# Editing a nanobody against a Bacteroidota nucleotidyltransferase domain-containing protein

Target sequence: MENTLNSLISSLKLLSNNKCYLFGSIIDENRNLKNDIDILILYKNENEPKIIREKLDQILILFPIHIIFLTYEEEDELNFIQRVNAVLI

Starting nanobody (both chains are numbered sequentially): QVQLVESGGGLVQPGGRLRLSCAASGFWDDIDMVQWYRQSPGTERELVAAILLNYDIIDYGDSVKGRFTISRDNAKTTVYLEMNSLKPEDTATYYCSARYGADKYWGRGTQVTVSS

Here is the predicted structure of the unmutated complex.
Amino acid sequence: MENTLNSLISSLKLLSNNKCYLFGSIIDENRNLKNDIDILILYKNENEPKIIREKLDQILILFPIHIIFLTYEEEDELNFIQRVNAVLI
Amino acid sequence: QVQLVESGGGLVQPGGRLRLSCAASGFWDDIDMVQWYRQSPGTERELVAAILLNYDIIDYGDSVKGRFTISRDNAKTTVYLEMNSLKPEDTATYYCSARYGADKYWGRGTQVTVSS
């Protein structure tokens, strides 16, 4: 898990046009190595989610990673980051 | 693959009510979000309501707040839009959409007409 998490974070930081957040059990008081890694990725263009997922494919097959994609406009309406206490990467 | 089928549209008088259904076939447990949109000819598509299924986070467009309610029934793999106090300005084709991972799916829409 820790090596996979570090690789994921490094890859996500390379996405210069997208804000990425961790949420769920990985950011709670106890990290559980058997739980999914939950990621929120904000985007603008509808072609981005498939491109981003393709860039992450090799990491995604190594561990259960759940990615929620929201546009910036959708996040402004839903306020998901605040509601789940998501942490900026 | 996810398929979405809307139903429940129709003609109703002002002040009336309708319930729209968005039935999903496919991988219900992996759907992240379902949204209702509406569009009248010559206008841009407008977000009406959204639900993030695993978190029960719900939002509404300002023009429908207090009149419309989004809900879901997991056993029927269906999301509902309960529309009350309907106004002529609610006349539109209503579409549901579902976010399934990196993919977004759309139904074909159902017509709602509010007219005396």

All structures and outcomes here come from computational prediction of the interface, not from measurement.

## Design 1

In the starting nanobody, our first baseline, CDR1's Asp32 hydrogen-bonds to the target's His66. How does Asp32 to Lys alter predicted recognition?

Recognition worsens sharply, and no reliable binding arrangement emerges. A long, positive side chain probably cannot replace the short hydrogen-bond acceptor in this setting.

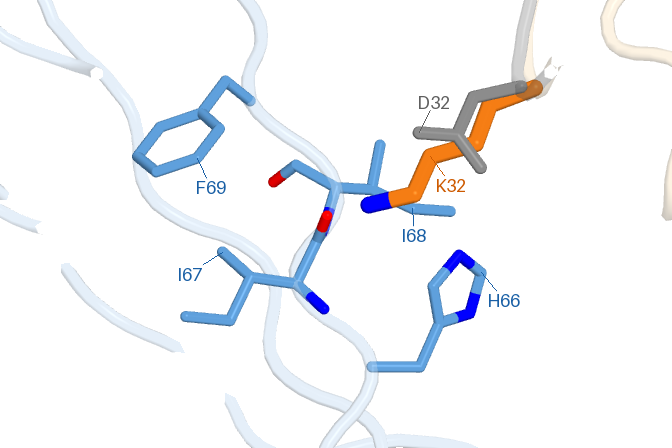
Asp32 to Lys, overlaid on the baseline pose near His66, with the old side chain gray, the new one orange and target residues blue. Throughout, dashed lines are the polar contacts of just the one model drawn; the text follows the consensus of the predictions, so the two can differ.

## Design 2

Ile58 in CDR2 grazes the target's Arg83. In CDR3, Arg99 bonds to the target's Tyr43 and Glu46, while Gly101 brushes its Phe69. Is predicted binding impaired by Ile58 to Thr, Arg99 to Lys and Gly101 to Asp?

Not at all; it is enhanced, and this becomes the baseline. Thr58's backbone hydrogen-bonds to Arg83. Lys99 bonds to the target's Phe69 backbone and forms a salt bridge with its Glu74. Asp101 lies against the target's Pro49 and Phe69 and pairs with its Arg53.

Elsewhere, the binder's Tyr55 gains a hydrogen bond, while its Asp32 and Gln35 lose theirs. The new charge pairs plausibly help, but no edit can be credited alone.

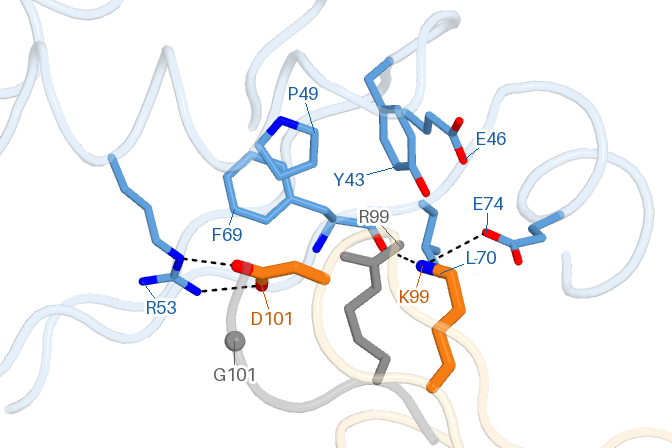
Arg99 to Lys and Gly101 to Asp, with target residues including Arg53, Phe69 and Glu74.

## Design 3

CDR2's Tyr55 rests on the target's Phe23 and Phe80 and hydrogen-bonds to its Asp38. In CDR3, Asp101 pairs with the target's Arg53, and Ala102 nestles against its Tyr43, Glu46 and Pro49. Could Tyr55 to Phe, Asp101 to Thr and Ala102 to Lys give a tighter hold?

No, the predicted hold is far looser, with no dependable pose. Losing a hydroxyl, losing a charge and crowding a snug site could each contribute.

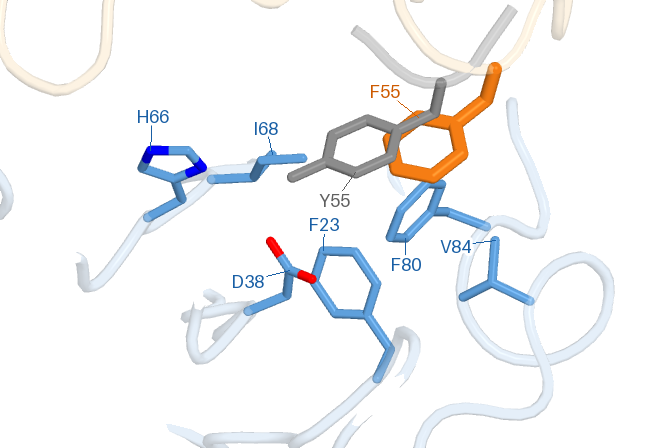
Tyr55 to Phe, near the target's Phe23, Asp38 and Phe80.

## Design 4

The binder's Tyr55 and Ile57 both touch the target's Phe80, and its Lys99 pairs with the target's Glu74. Do Tyr55 to Asp, Ile57 to Phe and Lys99 to Tyr improve binding?

No, predicted binding is much worse, and the model cannot place the binder with confidence. Asp55 would bring negative charge near the target's Asp38, and Tyr99 cannot form a salt bridge, though neither effect is isolated.

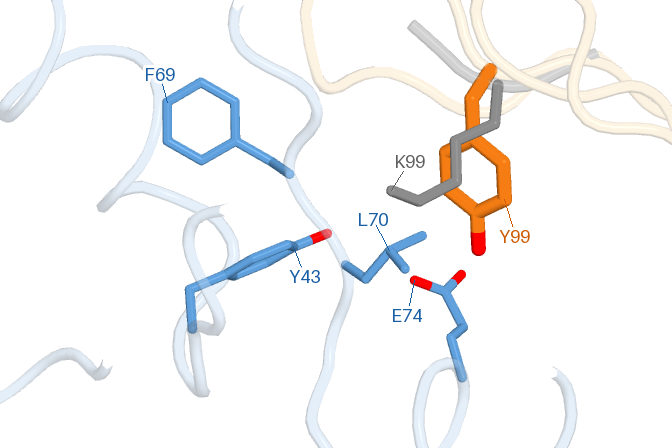
Lys99 to Tyr, overlaid on the baseline pose near the target's Tyr43 and Glu74.

## Design 5

CDR3's Tyr100 only skims the target's Arg53. Is the Tyr100 to Val variant predicted to be the better binder?

Yes, it is predicted better and becomes the baseline. Val100 makes no lasting contact with the target, so the contacts do not explain the gain.

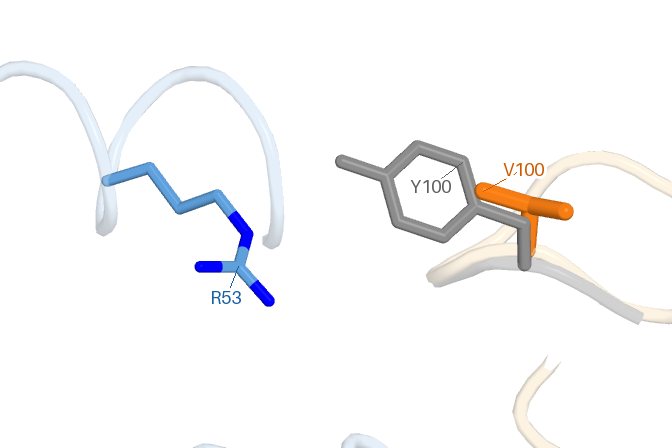
Tyr100 to Val, beside the target's Arg53.

## Design 6

The binder's Tyr55 still reaches the target's Phe23, Phe80 and Asp38. Is it correct to say that Tyr55 to Ser outperforms the baseline?

No, it is predicted to underperform. Ser55 keeps no regular contact, and the binder's Leu52 and Asp59 both let go of the target's Leu78. Serine has a hydroxyl, but apparently lacks the reach and nonpolar surface this site needs.

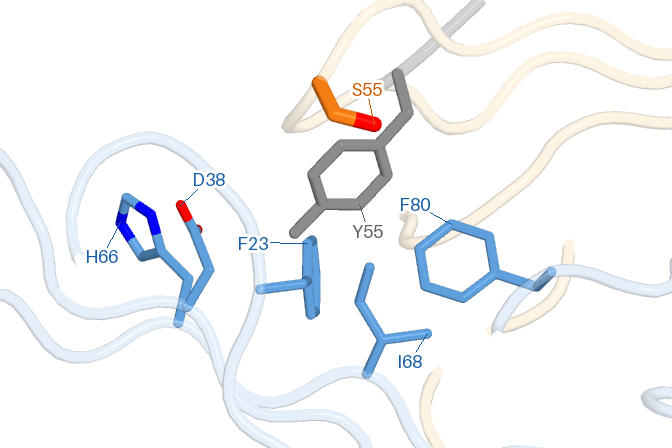
Tyr55 to Ser, near the target's Phe23, Asp38 and Phe80.

## Design 7

The binder's Tyr55 bonds to the target's Asp38, Thr58 to its Arg83, and Lys99 to its Tyr43, Phe69 and Glu74. How do Tyr55 to Phe, Thr58 to Val and Lys99 to Ile alter predicted recognition?

Recognition worsens greatly, leaving no trustworthy pose. All three edits remove polar groups. Those at 55 and 99 are the likelier causes, since position 58 bonds through its backbone.

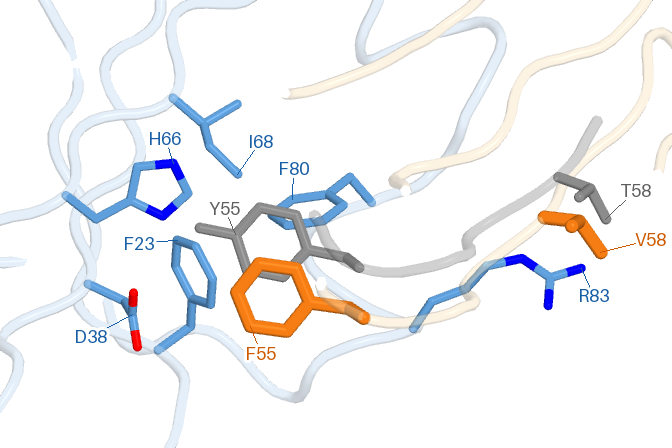
Tyr55 to Phe and Thr58 to Val, with the target's Asp38, Phe80 and Arg83.

## Design 8

CDR2's Ile57 leans on the target's Phe80 and Arg83. Is predicted binding impaired by Ile57 to Val?

No, it is preserved, and the baseline stays. Val57 touches the same residues, suggesting that isoleucine's extra carbon adds little.

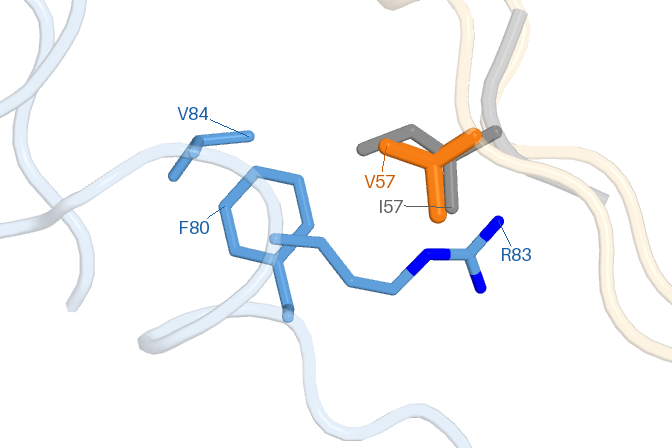
Ile57 to Val, beside the target's Phe80, Arg83 and Val84.

## Design 9

CDR2's Leu52 sits among the target's Ile68, Leu78 and Phe80. Could Leu52 to Gln tighten the hold?

No, the predicted hold is looser. Gln52 retains only Phe80, which the binder's Tyr55 now loses. The binder's Met33 and Asn54 pick up the abandoned residues, but a polar amide probably suits this greasy patch poorly.

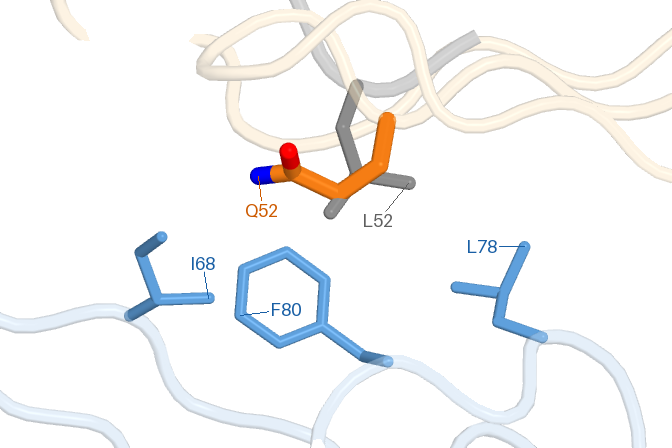
Leu52 to Gln, among the target's Ile68, Leu78 and Phe80.

## Design 10

CDR3's Lys99 hydrogen-bonds to the target's Tyr43 and Phe69 backbone and pairs with its Glu74. Does Lys99 to Met make the nanobody bind better?

No, predicted binding falls steeply, and no convincing complex forms. Methionine is similarly long and flexible, so this lone edit points to lysine's charged, hydrogen-bonding tip as the important part.

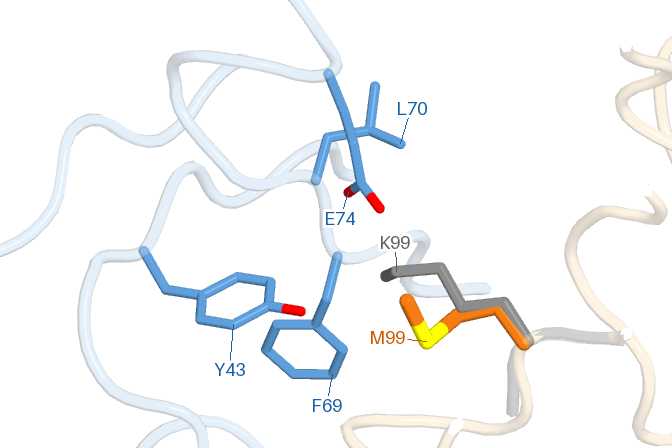
Lys99 to Met, overlaid on the baseline pose near the target's Tyr43, Phe69 and Glu74.

## Design 11

CDR3's Lys104 initially paired with the target's Glu74, but has no consistent partner in the baseline. Is the Lys104 to Tyr variant predicted to bind better?

Yes, and it becomes the baseline. Tyr104 hydrogen-bonds to Glu74. With the binder's Lys99 already supplying a positive charge there, a neutral donor may be the more useful companion.

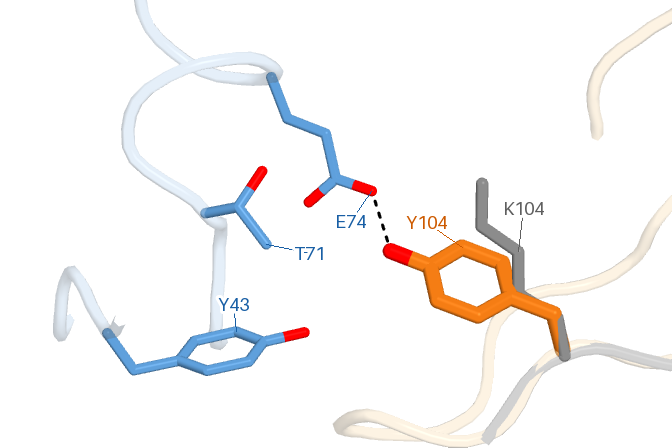
Lys104 to Tyr, near the target's Tyr43, Thr71 and Glu74.

## Design 12

In the new baseline, the binder's Ile57 still meets the target's Phe80 and Arg83. Would it be correct to say that Ile57 to Val now outperforms it?

No, predicted performance is on par, so Ile57 stays. Valine again keeps both partners, and either branched side chain seems adequate.

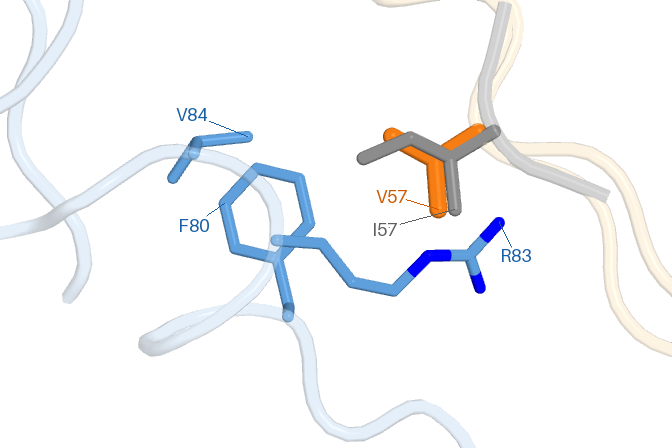
Ile57 to Val, with the target's Phe80, Arg83 and Val84.

## Design 13

CDR2's Asp59 touches the target's Leu78 and Glu77, despite sharing the latter's negative charge. How does Asp59 to Pro alter predicted recognition?

Recognition worsens. Pro59 contacts Leu78 and the target's Arg83, but the binder's Thr58 loses its backbone bond and Leu52 loses Leu78. Proline's rigid ring may disturb the local backbone, outweighing any relief from repulsion.

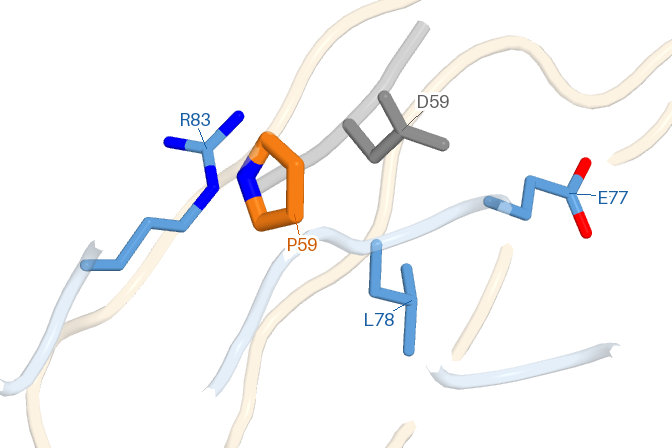
Asp59 to Pro, near the target's Glu77, Leu78 and Arg83.

## Design 14

CDR1's Asp30 has no regular partner on the target. Is predicted binding impaired by Asp30 to Glu?

No, it is preserved, and the baseline stands. Glu30 also stays clear of the target, which likely explains why the extra length hardly matters.

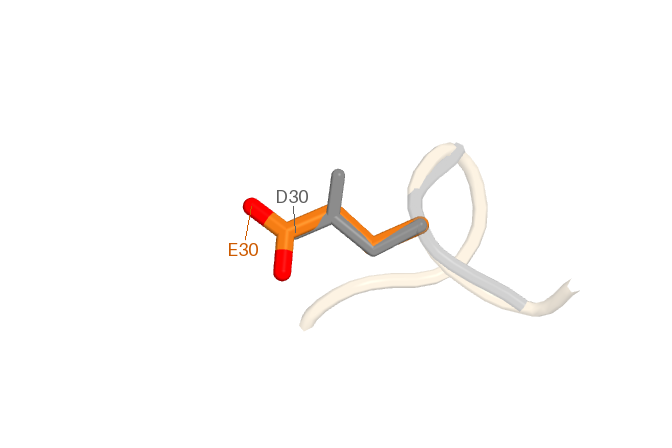
Asp30 to Glu, with no target residue close enough to draw.

## Design 15

CDR1's Met33 and CDR3's Lys99 both contact the target's Glu74, while Ala102 fits against its Tyr43, Glu46 and Pro49. Could Met33 to Tyr, Lys99 to Arg and Ala102 to Val give a tighter hold?

No, the predicted hold is far weaker, with no credible pose. Each edit adds bulk, so crowding is plausible. Arg99 was accommodated in the starting nanobody and cannot be singled out.

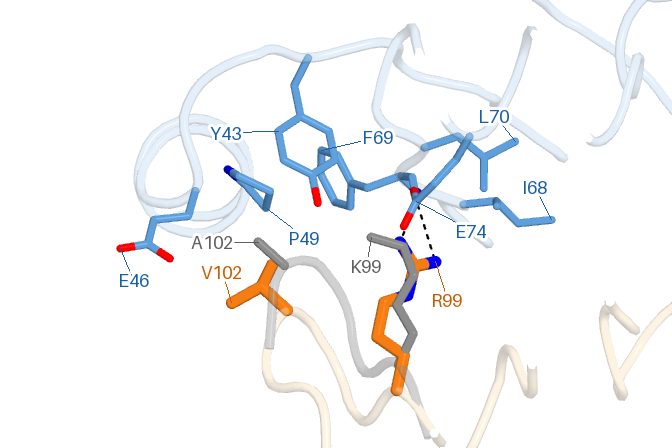
Lys99 to Arg and Ala102 to Val, with target residues including Tyr43, Pro49 and Glu74.

## Design 16

The binder's Met33 touches the target's Glu74, Tyr55 its Phe23, Asp38 and Phe80, and Ile57 its Phe80 and Arg83. Do Met33 to His, Tyr55 to Leu and Ile57 to Tyr improve binding?

No, predicted binding is far worse. His33 makes only glancing contact, and Leu55 keeps both phenylalanines but cannot bond to Asp38. Tyr57 hydrogen-bonds to Arg83 but leaves Phe80, and the binder's Leu52 loses the target's Ile68 and Leu78. A new salt bridge from the binder's Asp59 to Arg83 apparently cannot offset these losses.

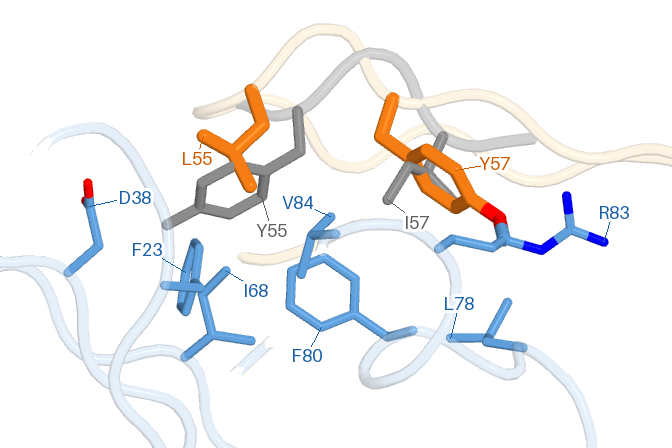
Tyr55 to Leu and Ile57 to Tyr, with target residues including Asp38, Phe80 and Arg83.

## Design 17

CDR3's Ala102 tucks against the target's Tyr43, Glu46 and Pro49. Is the Ala102 to Leu variant predicted to be the better binder?

No, it is predicted much worse. Leu102 keeps Tyr43 and Pro49 but loses Glu46, and the binder's Asp101 comes away from the target's Pro49 and Phe69. The larger side chain probably pushes the loop out of place.

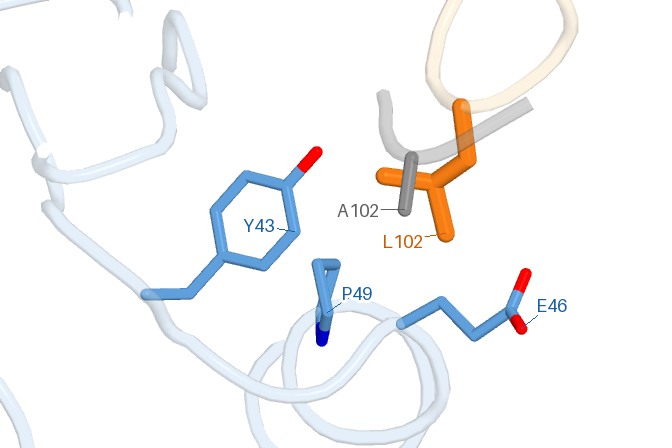
Ala102 to Leu, against the target's Tyr43, Glu46 and Pro49.

## Design 18

The binder's Met33 and Tyr104 both meet the target's Glu74, and Thr58's backbone bonds to its Arg83. Is it correct that Met33 to Phe, Thr58 to Val and Tyr104 to Ile together outperform the baseline?

No, the variant is predicted to underperform. Phe33 adds contact with the target's Leu70 and Val58 keeps the backbone bond, but Ile104 finds no stable partner. Losing tyrosine's hydrogen bond is a likely cost, though it is not isolated here.

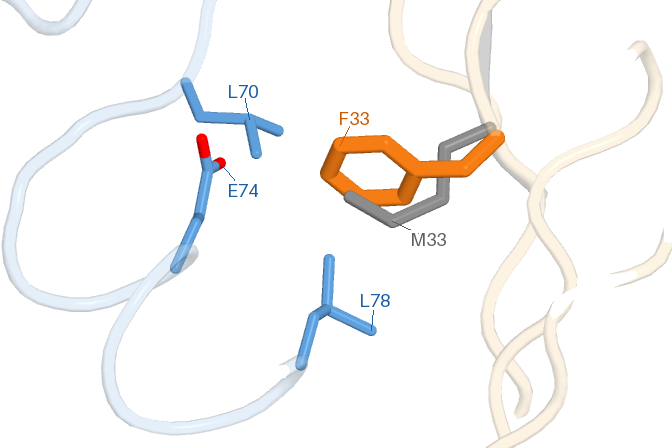
Met33 to Phe, near the target's Leu70, Glu74 and Leu78.

## What the predictions favor

Design 11 is the best overall, with a confidently modelled interface and far better predicted binding than the start. It carries Ile58 to Thr, Arg99 to Lys, Tyr100 to Val, Gly101 to Asp and Lys104 to Tyr.

Its sequence is: QVQLVESGGGLVQPGGRLRLSCAASGFWDDIDMVQWYRQSPGTERELVAAILLNYDITDYGDSVKGRFTISRDNAKTTVYLEMNSLKPEDTATYYCSAKVDADYYWGRGTQVTVSS

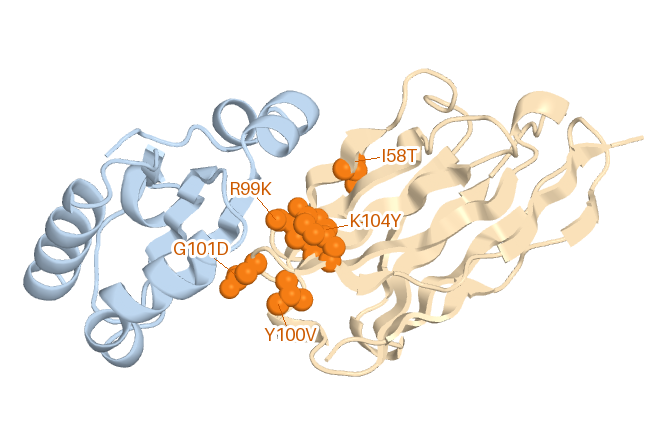
The final complex, with the target pale blue, the binder pale orange and side chains that differ from the start as orange spheres.

In CDR2, the predictions favor nonpolar cover for the target's Phe23, Ile68, Leu78 and Phe80. That means leucine at 52, isoleucine or valine at 57, and tyrosine at 55, whose hydroxyl also reaches the target's Asp38.

In CDR3, they favor Lys99 and the hydrogen-bond donor Tyr104 facing the target's Glu74, with a small Ala102 against its Tyr43 and Pro49. Asp101 complements the target's Arg53, although its contribution is never isolated. Val100 is preferred to tyrosine for reasons the contacts leave open.

The predictions disfavor an uncharged residue at binder position 99, bulk at 102, a polar amide at 52, a small side chain at 55 and proline at 59.